User: The target is ribonuclease H from Thermotogaceae.

Target sequence: MGKYYAVKRGRCPGIYEDWQRAREQVEGFPNAEYRSFASKADALAYLRGETWRCPDFMKDTILVCVDGSYRDGVCGSGIVVCDQEGLHEFYFWTDEPDLAKMRNVAGEILAVLFAVNYALQRGAKRLVVRHDFENLDKWISGEYRTKTFLTEIYREFVDFAKRKNLHIEFEKIKAHSKDPCNERADGLAKLATERKRNVDWKLEVLRDVIRSDESN

Starting minibinder: MKKKLKLVTISLSLRDPKGDIQEITIFIIKTKKEVTLLYEVLSDNGKIDEKIVNLFVNFFRFILEYQLR

Predicted starting complex, target first:
Amino acid sequence: MGKYYAVKRGRCPGIYEDWQRAREQVEGFPNAEYRSFASKADALAYLRGETWRCPDFMKDTILVCVDGSYRDGVCGSGIVVCDQEGLHEFYFWTDEPDLAKMRNVAGEILAVLFAVNYALQRGAKRLVVRHDFENLDKWISGEYRTKTFLTEIYREFVDFAKRKNLHIEFEKIKAHSKDPCNERADGLAKLATERKRNVDWKLEVLRDVIRSDESN
Amino acid sequence: MKKKLKLVTISLSLRDPKGDIQEITIFIIKTKKEVTLLYEVLSDNGKIDEKIVNLFVNFFRFILEYQLR
Repeated sequence: MGKYYAVKRGRCPGIYEDWQRAREQVEGFPNAEYRSFASKADALAYLRGETWRCPDFMKDTILVCVDGSYRDGVCGSGIVVCDQEGLHEFYFWTDEPDLAKMRNVAGEILAVLFAVNYALQRGAKRLVVRHDFENLDKWISGEYRTKTFLTEIYREFVDFAKRKNLHIEFEKIKAHSKDPCNERADGLAKLATERKRNVDWKLEVLRDVIRSDESN
Repeated sequence: MKKKLKLVTISLSLRDPKGDIQEITIFIIKTKKEVTLLYEVLSDNGKIDEKIVNLFVNFFRFILEYQLR
């Protein structure tokens, strides 16, 4: 079995890898709380009171948790989305230097931009962005000058979204907090930087695209 | 003179609420004057969410083309 059973409230709270032993802790126990997970880290988060649940929202609200990471020239972004359809996870990486030069801050900005675009395409009226970056909202408020290509787009695109009647709230997570949504977004951002692979390029396809463009 | 081509890769992975995974890889051919995108989509169940593909591809096209202004 590859499952972990987290008993939060039961006879002996803890993580069990054997369902029979987990069942002994919860069967017949009043107000028992337990859940199974594919990863031990998620099971541990559950026991710490860090439930991995989308909160109840009004119909047109989207909640996202974002984080960025950087490793060896690769910028990673992690996004957890809660909307009316449930919980979605996105992560992406890029090795484009002009996107990645602000390192992990770039990853977080790109994650916010992706989330804003997601909310616009879904017709949302409200987007709540949970993050642990100290100054993410300060480029939007104008407290920080936009001095790079990425921060200029960041401010302009967020301003565009607001003019399209998307209300955007930035919710900074306290530094000592172990918010499970933001911890998951961090894990996704780091996974993105690790999943970069040598991509087999189909050189003939690229040449065909170039030839087609030049013949016009 | 030959164009100087820069090849860049961006890859998105998504997991929907059912646990199904889709991966989109964008191959970006960049010069000083233009950006060309080719992309490939892989899905573990053979289904492709075209709205997400278009969202991801068009978003990064916009960002990269912004530099050319």

All structures and binding effects here are computed, not measured. What does the binder mutation p.Val8Ser do?

Expert: It gives a far better predicted binder, which becomes the parent sequence. In the binder's first strand, serine rests against target Asp95 and Glu96, as valine does. A small polar side chain may suit this acidic loop better, and neighbouring binder Thr9 gains a backbone hydrogen bond to target Thr94.

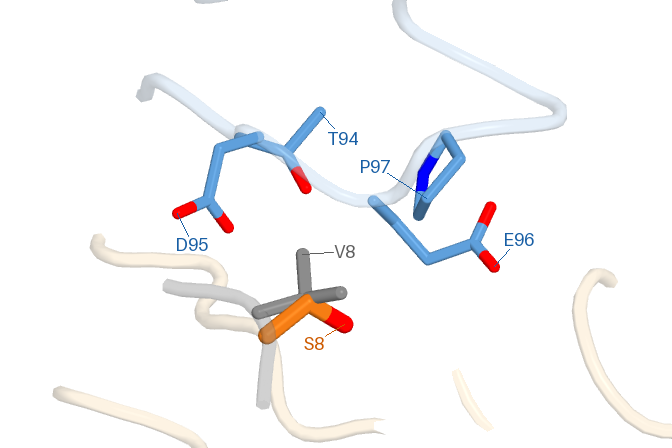
The p.Val8Ser site, with the old side chain gray, the new one orange and target residues, including Asp95 and Glu96, blue. The close-ups each come from a single predicted structure, whose polar contacts are dashed; some don't hold up in repeat predictions, and the text doesn't count them.

User: What about p.Phe59Tyr, in the helix?

Expert: It is predicted to be neutral, so the parent sequence stays. Either ring lies against target Leu113 and Phe114. The added hydroxyl hydrogen-bonds to the target backbone at Leu110 and Phe114, without evident benefit.

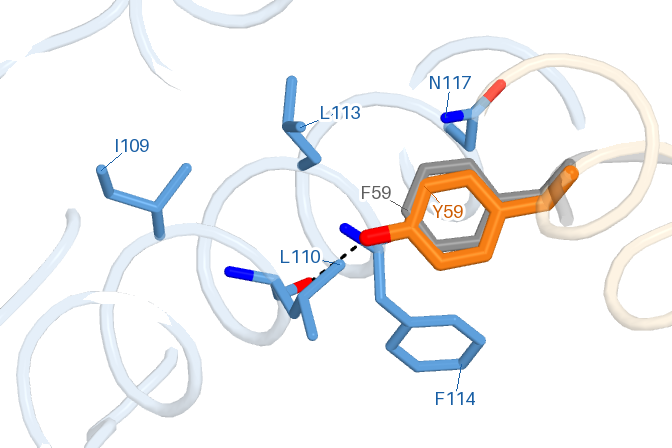
Mutation p.Phe59Tyr beside target Leu110, Leu113 and Phe114.

User: And p.Asp16Glu, p.Phe27Trp and p.Leu55Gln together?

Expert: The modelled interaction gets weaker. In the helix, binder Gln55 hydrogen-bonds to target Arg122 but gives up leucine's contacts with Phe114, Asn117 and Tyr118, a plausible cost. In the second strand, binder Trp27 adds target Val199 to its partners, while Glu16 loses a marginal contact with target Leu87.

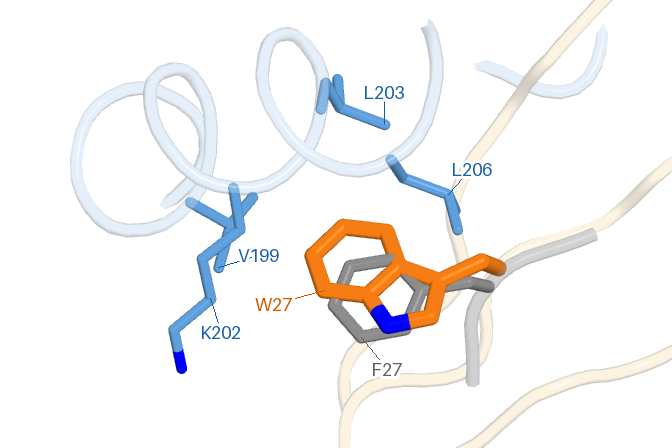
Mutation p.Phe27Trp with target Val199, Lys202, Leu203 and Leu206.

User: The next step combines p.Ser8Thr, p.Lys30Gln and p.Phe59Ser. How does it fare?

Expert: It is expected to be a far weaker binder, and it cannot be placed reliably on the target. Glutamine removes the charge behind salt bridges to target Glu96 and Asp98, and serine removes the ring against target Leu113 and Phe114. Either could matter, as could threonine's extra methyl group.

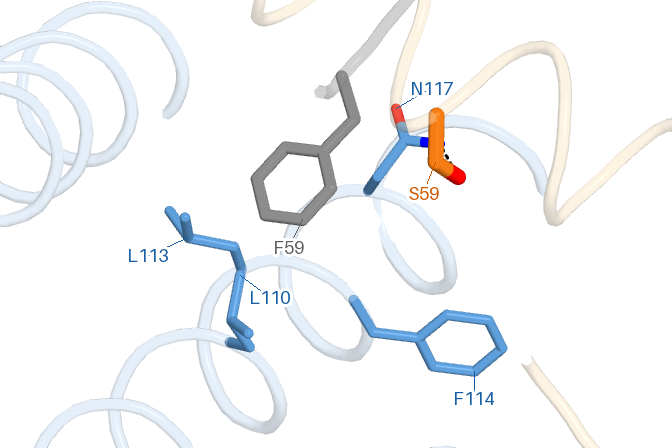
Mutation p.Phe59Ser with target Leu110, Leu113, Phe114 and Asn117.

User: What happens with p.Ile10Thr, p.Phe27Leu and p.Leu42Lys?

Expert: This variant outperforms the parent sequence in silico and replaces it. Binder Thr10 keeps the contact with target Thr94 and adds a hydrogen bond to the Trp93 backbone, which isoleucine's side chain cannot make. Binder residue 27 moves from target Lys202, Leu203 and Leu206 to Trp201. Binder position 42 has no stable target contact either way. No single mutation can take the credit.

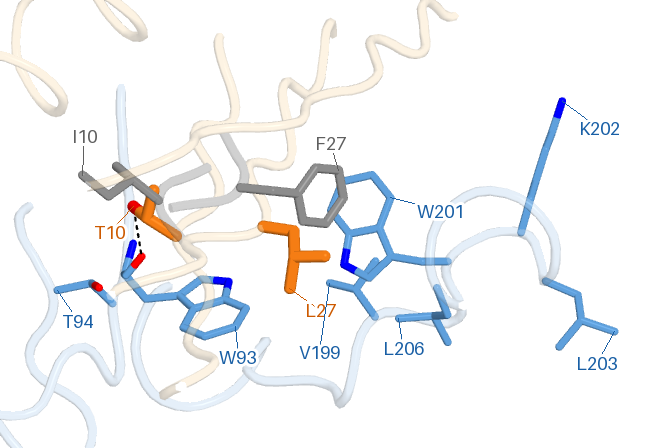
Mutations p.Phe27Leu and p.Ile10Thr near target Trp93, Thr94 and Trp201.

User: How about p.Leu27Phe, p.Ile28Met and p.Ile52Lys?

Expert: The result is a much poorer predicted binder, with a shifted pose. Binder Lys52 keeps target Phe90 but loses Tyr118, and a charge may sit badly on that aromatic patch. Binder Phe27 trades target Trp201 for Val199, and Met28 only grazes target Glu96, which isoleucine leans on.

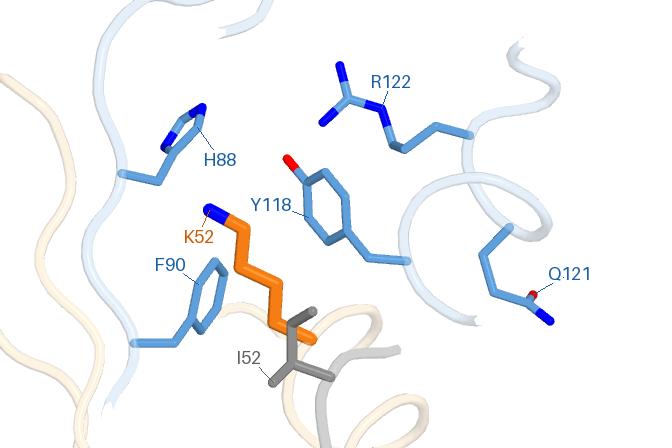
Mutation p.Ile52Lys near target Phe90 and Tyr118.

User: What does p.Leu55Pro do alone?

Expert: It is predicted to be deleterious. Leucine nestles among target Phe114, Asn117, Tyr118 and Gln121, whereas proline touches Gln121 and makes a backbone hydrogen bond to Asn117. Lost hydrophobic packing is a likely cause, and proline may also distort the helix.

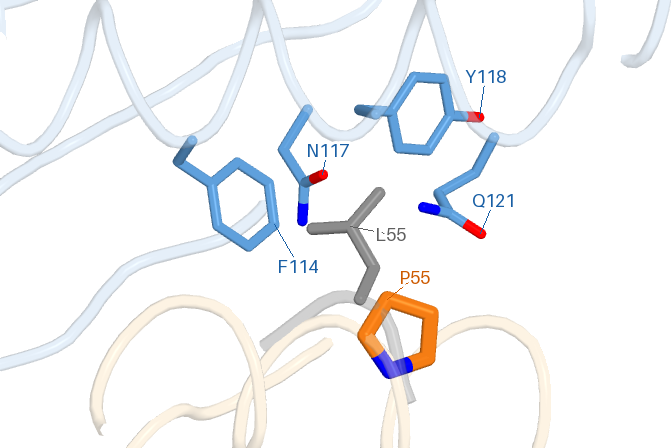
Mutation p.Leu55Pro with target Phe114, Asn117, Tyr118 and Gln121.

User: And p.Glu23Arg, p.Leu38Glu and p.Phe56Leu?

Expert: The modelled interaction gets much weaker, and there is no trustworthy pose. In the parent sequence, Glu23 forms a salt bridge with target Arg195, Leu38 meets target Val205, and Phe56 lies against target Phe92 and Phe114. Charge repulsion, an acid at a nonpolar contact and the missing ring could each contribute.

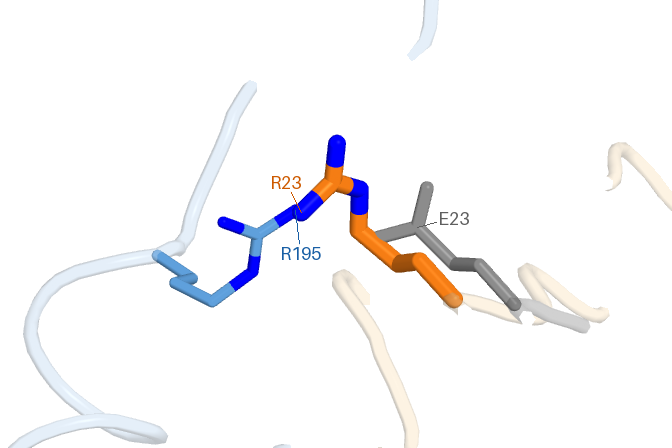
Mutation p.Glu23Arg near target Arg195, with the variant laid onto the parent's pose.

User: What comes of p.Lys3Tyr, p.Glu23Asp and p.Thr25Trp?

Expert: This step underperforms in silico by a wide margin. Binder Asp23 loses the salt bridge to target Arg195, perhaps because it is too short. Bulky Trp25 meets target Arg197 instead of Val199, and binder Tyr3 loses lysine's faint contact with the target's C-terminal end.

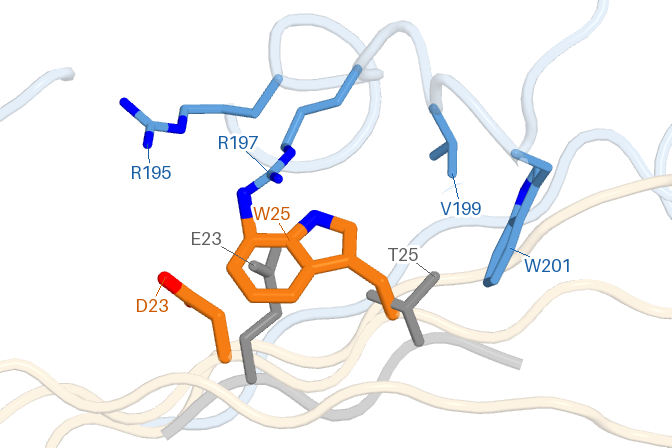
Mutations p.Thr25Trp and p.Glu23Asp near target Arg195, Arg197 and Val199.

User: What about p.Lys3Arg, p.Leu38Gln and p.Asp49Arg?

Expert: The variant is expected to be a weaker binder. In a binder loop, Arg49 gains a salt bridge to target Glu85 but puts a positive charge near target Arg122, which aspartate merely brushes. Binder Gln38 still meets target Val205, though with a polar group, and Arg3 finds no lasting partner. The chemical mismatches may outweigh the new bridge.

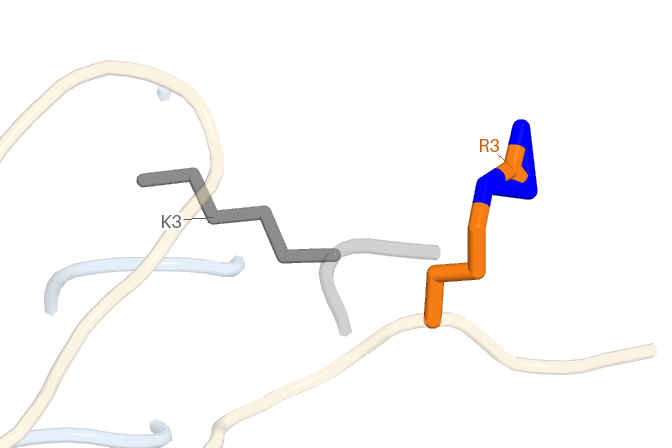
Mutation p.Lys3Arg, with the old binder laid onto the new pose and no target residue close enough to draw.

User: How do p.Ser11Glu, p.Ser13Glu and p.Leu55Tyr fare?

Expert: They make a poorer predicted binder. Binder Glu11 and Glu13 preserve the strand pairing and add salt bridges to target Arg197 and Arg195, respectively. However, Tyr55 retains only target Gln121 from leucine's partners, a loss that may outweigh those gains.

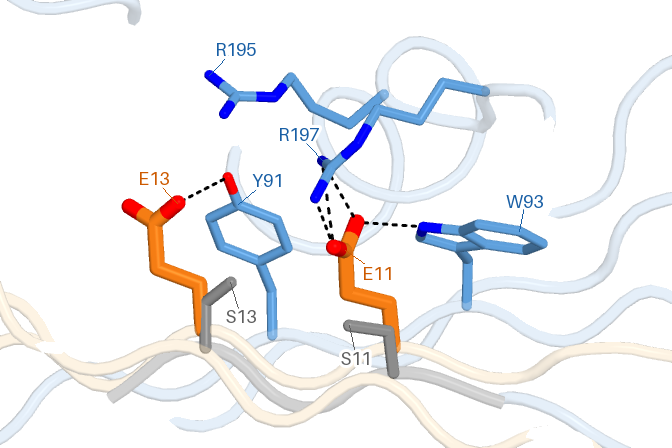
Mutations p.Ser11Glu and p.Ser13Glu with target Tyr91, Trp93, Arg195 and Arg197.

User: And p.Asp16Ile, p.Pro17Tyr and p.Leu55Thr?

Expert: The combination is predicted to be strongly deleterious. The binder's first strand slips along the target: Ile16 reaches target Phe90, Tyr17 pairs with target Glu89 instead of touching Gly86 and His88, and binder Ser8 leaves target Asp95 and Glu96. Binder Thr55 has a backbone hydrogen bond to target Asn117 but none of leucine's packing. Both the slip and the lost packing could be costly.

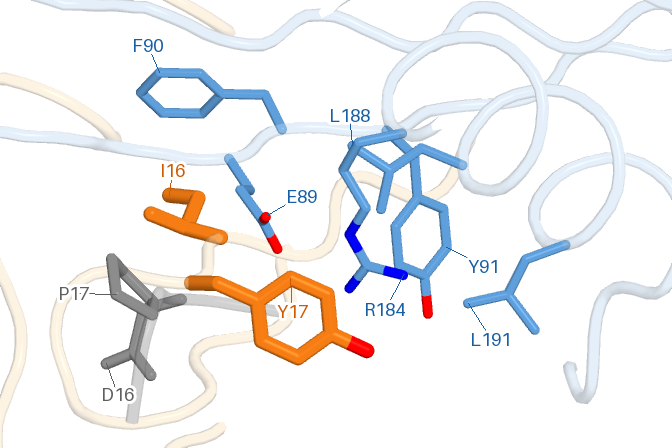
Mutations p.Pro17Tyr and p.Asp16Ile near target Glu89 and Phe90, with the old binder laid onto the new pose.

User: What happens with p.Thr9Arg, p.Ser13Ile and p.Leu14Tyr?

Expert: The modelled interaction gets stronger, and this becomes the parent sequence. Binder Tyr14 keeps target Phe90 and adds packing and a hydrogen bond with His88. Binder Ile13 stays paired with target Tyr91 and also reaches Arg195, while binder Arg9 preserves threonine's contacts. Added side-chain contact on an intact strand pairing may explain the gain, though the mutations' shares are unknown.

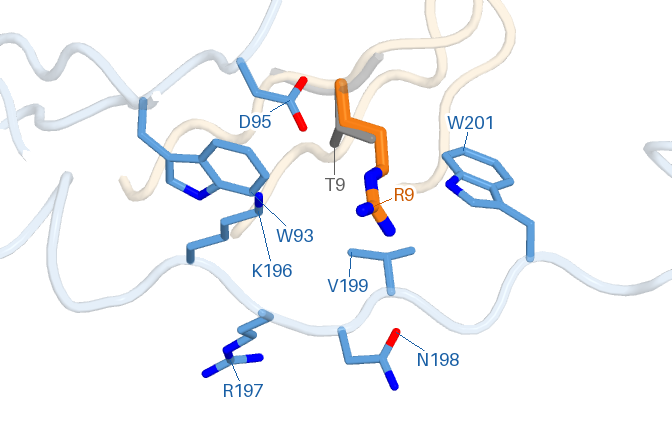
Mutation p.Thr9Arg near target Trp93, Asp95 and Trp201.

User: How about p.Lys3Asp, p.Ile13Glu and p.Asp16Asn?

Expert: Predicted binding is essentially unchanged, so the parent sequence stays. Binder Glu13 trades packing against target Arg195 for a hydrogen bond to Tyr91, possibly an even exchange. Binder Asp3 and Asn16 only skim the target.

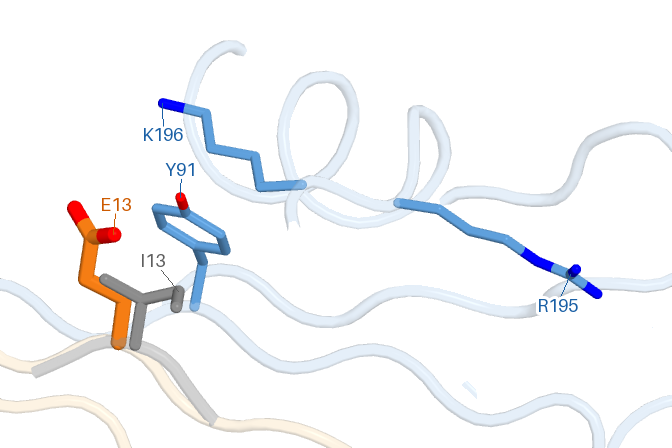
Mutation p.Ile13Glu with target Tyr91, Arg195 and Lys196.

User: What do p.Ile13Ala, p.Ile28Asn and p.Leu55Lys do?

Expert: Together they underperform in silico. Binder Ala13 keeps the strand pairing but loses target Arg195, Asn28 leaves target Glu96, and Lys55 holds on to target Gln121 alone. Reduced packing at any of these sites could be responsible.

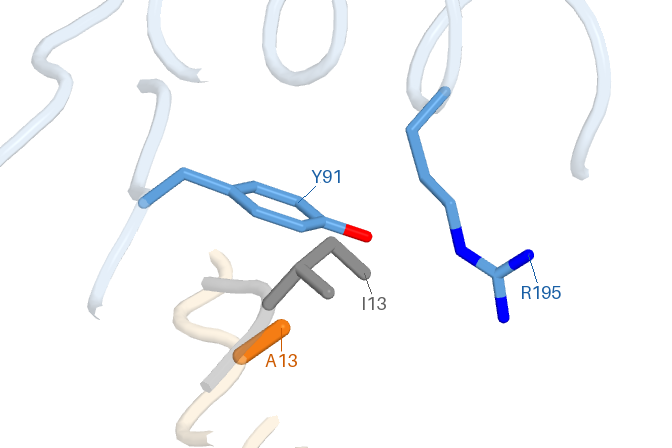
Mutation p.Ile13Ala beside target Tyr91 and Arg195.

User: And p.Leu12Tyr, p.Ile28Asn and p.Leu55Met?

Expert: This is a far poorer predicted binder, and it adopts a different pose. Binder Tyr12 hydrogen-bonds to target Arg207 instead of lying against Phe90 and Phe92, suggesting that the larger, more polar side chain fits leucine's site badly. Binder Asn28 hardly reaches target Glu96, while Met55 keeps most of leucine's partners.

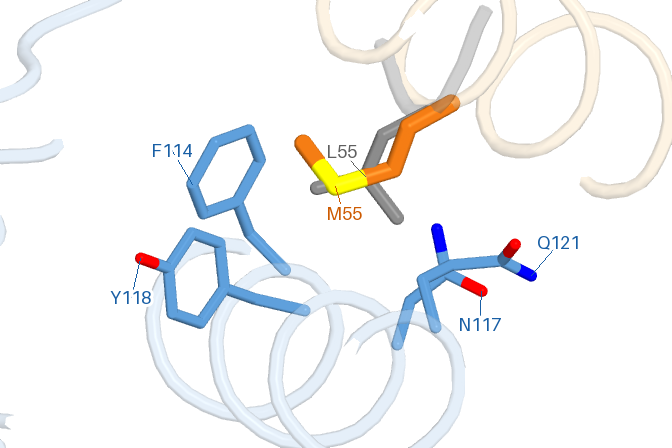
Mutation p.Leu55Met with target Phe114, Asn117, Tyr118 and Gln121.

User: Which design ranks highest, and what does this target want?

Expert: The best design is: MKKKLKLSRTSLIYRDPKGDIQEITILIIKTKKEVTLLYEVKSDNGKIDEKIVNLFVNFFRFILEYQLR

It carries p.Val8Ser, p.Thr9Arg, p.Ile10Thr, p.Ser13Ile, p.Leu14Tyr, p.Phe27Leu and p.Leu42Lys. It is a far better predicted binder than the start, with a confidently modelled interface.

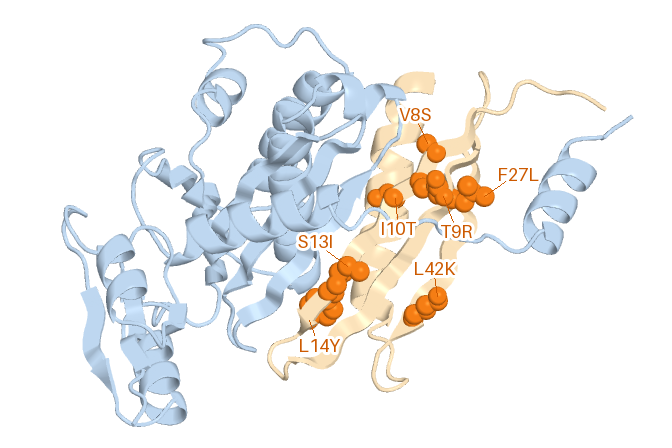
The whole complex, with the target pale blue, the binder pale orange and side chains that differ from the start as orange spheres.

The predictions favor a binder strand, residues 9 to 15, whose backbone pairs with target Glu89 to Asp95. Along it, they favor small polar Ser8, the only gain isolated by a single mutation, and hydrophobic Leu12 against target Phe90 and Phe92. Hydrogen-bonding Thr10 and Tyr14 belong to beneficial combinations, while position 13 appears to accept isoleucine or glutamate.

On the binder helix, they favor nonpolar Ile52, Leu55, Phe56 and Phe60 over the target's aromatic patch of Phe90, Phe92, Phe114 and Tyr118, with phenylalanine or tyrosine at binder position 59. The best design also keeps positive Lys30 beside target Glu96 and Asp98.

The predictions argue against shifting the strand pairing, putting charges on hydrophobic contacts, or trading packing for salt bridges. Both variants that alter binder Glu23 underperform in silico, as does every variant that replaces Leu55, although among these only the proline mutation is tested alone.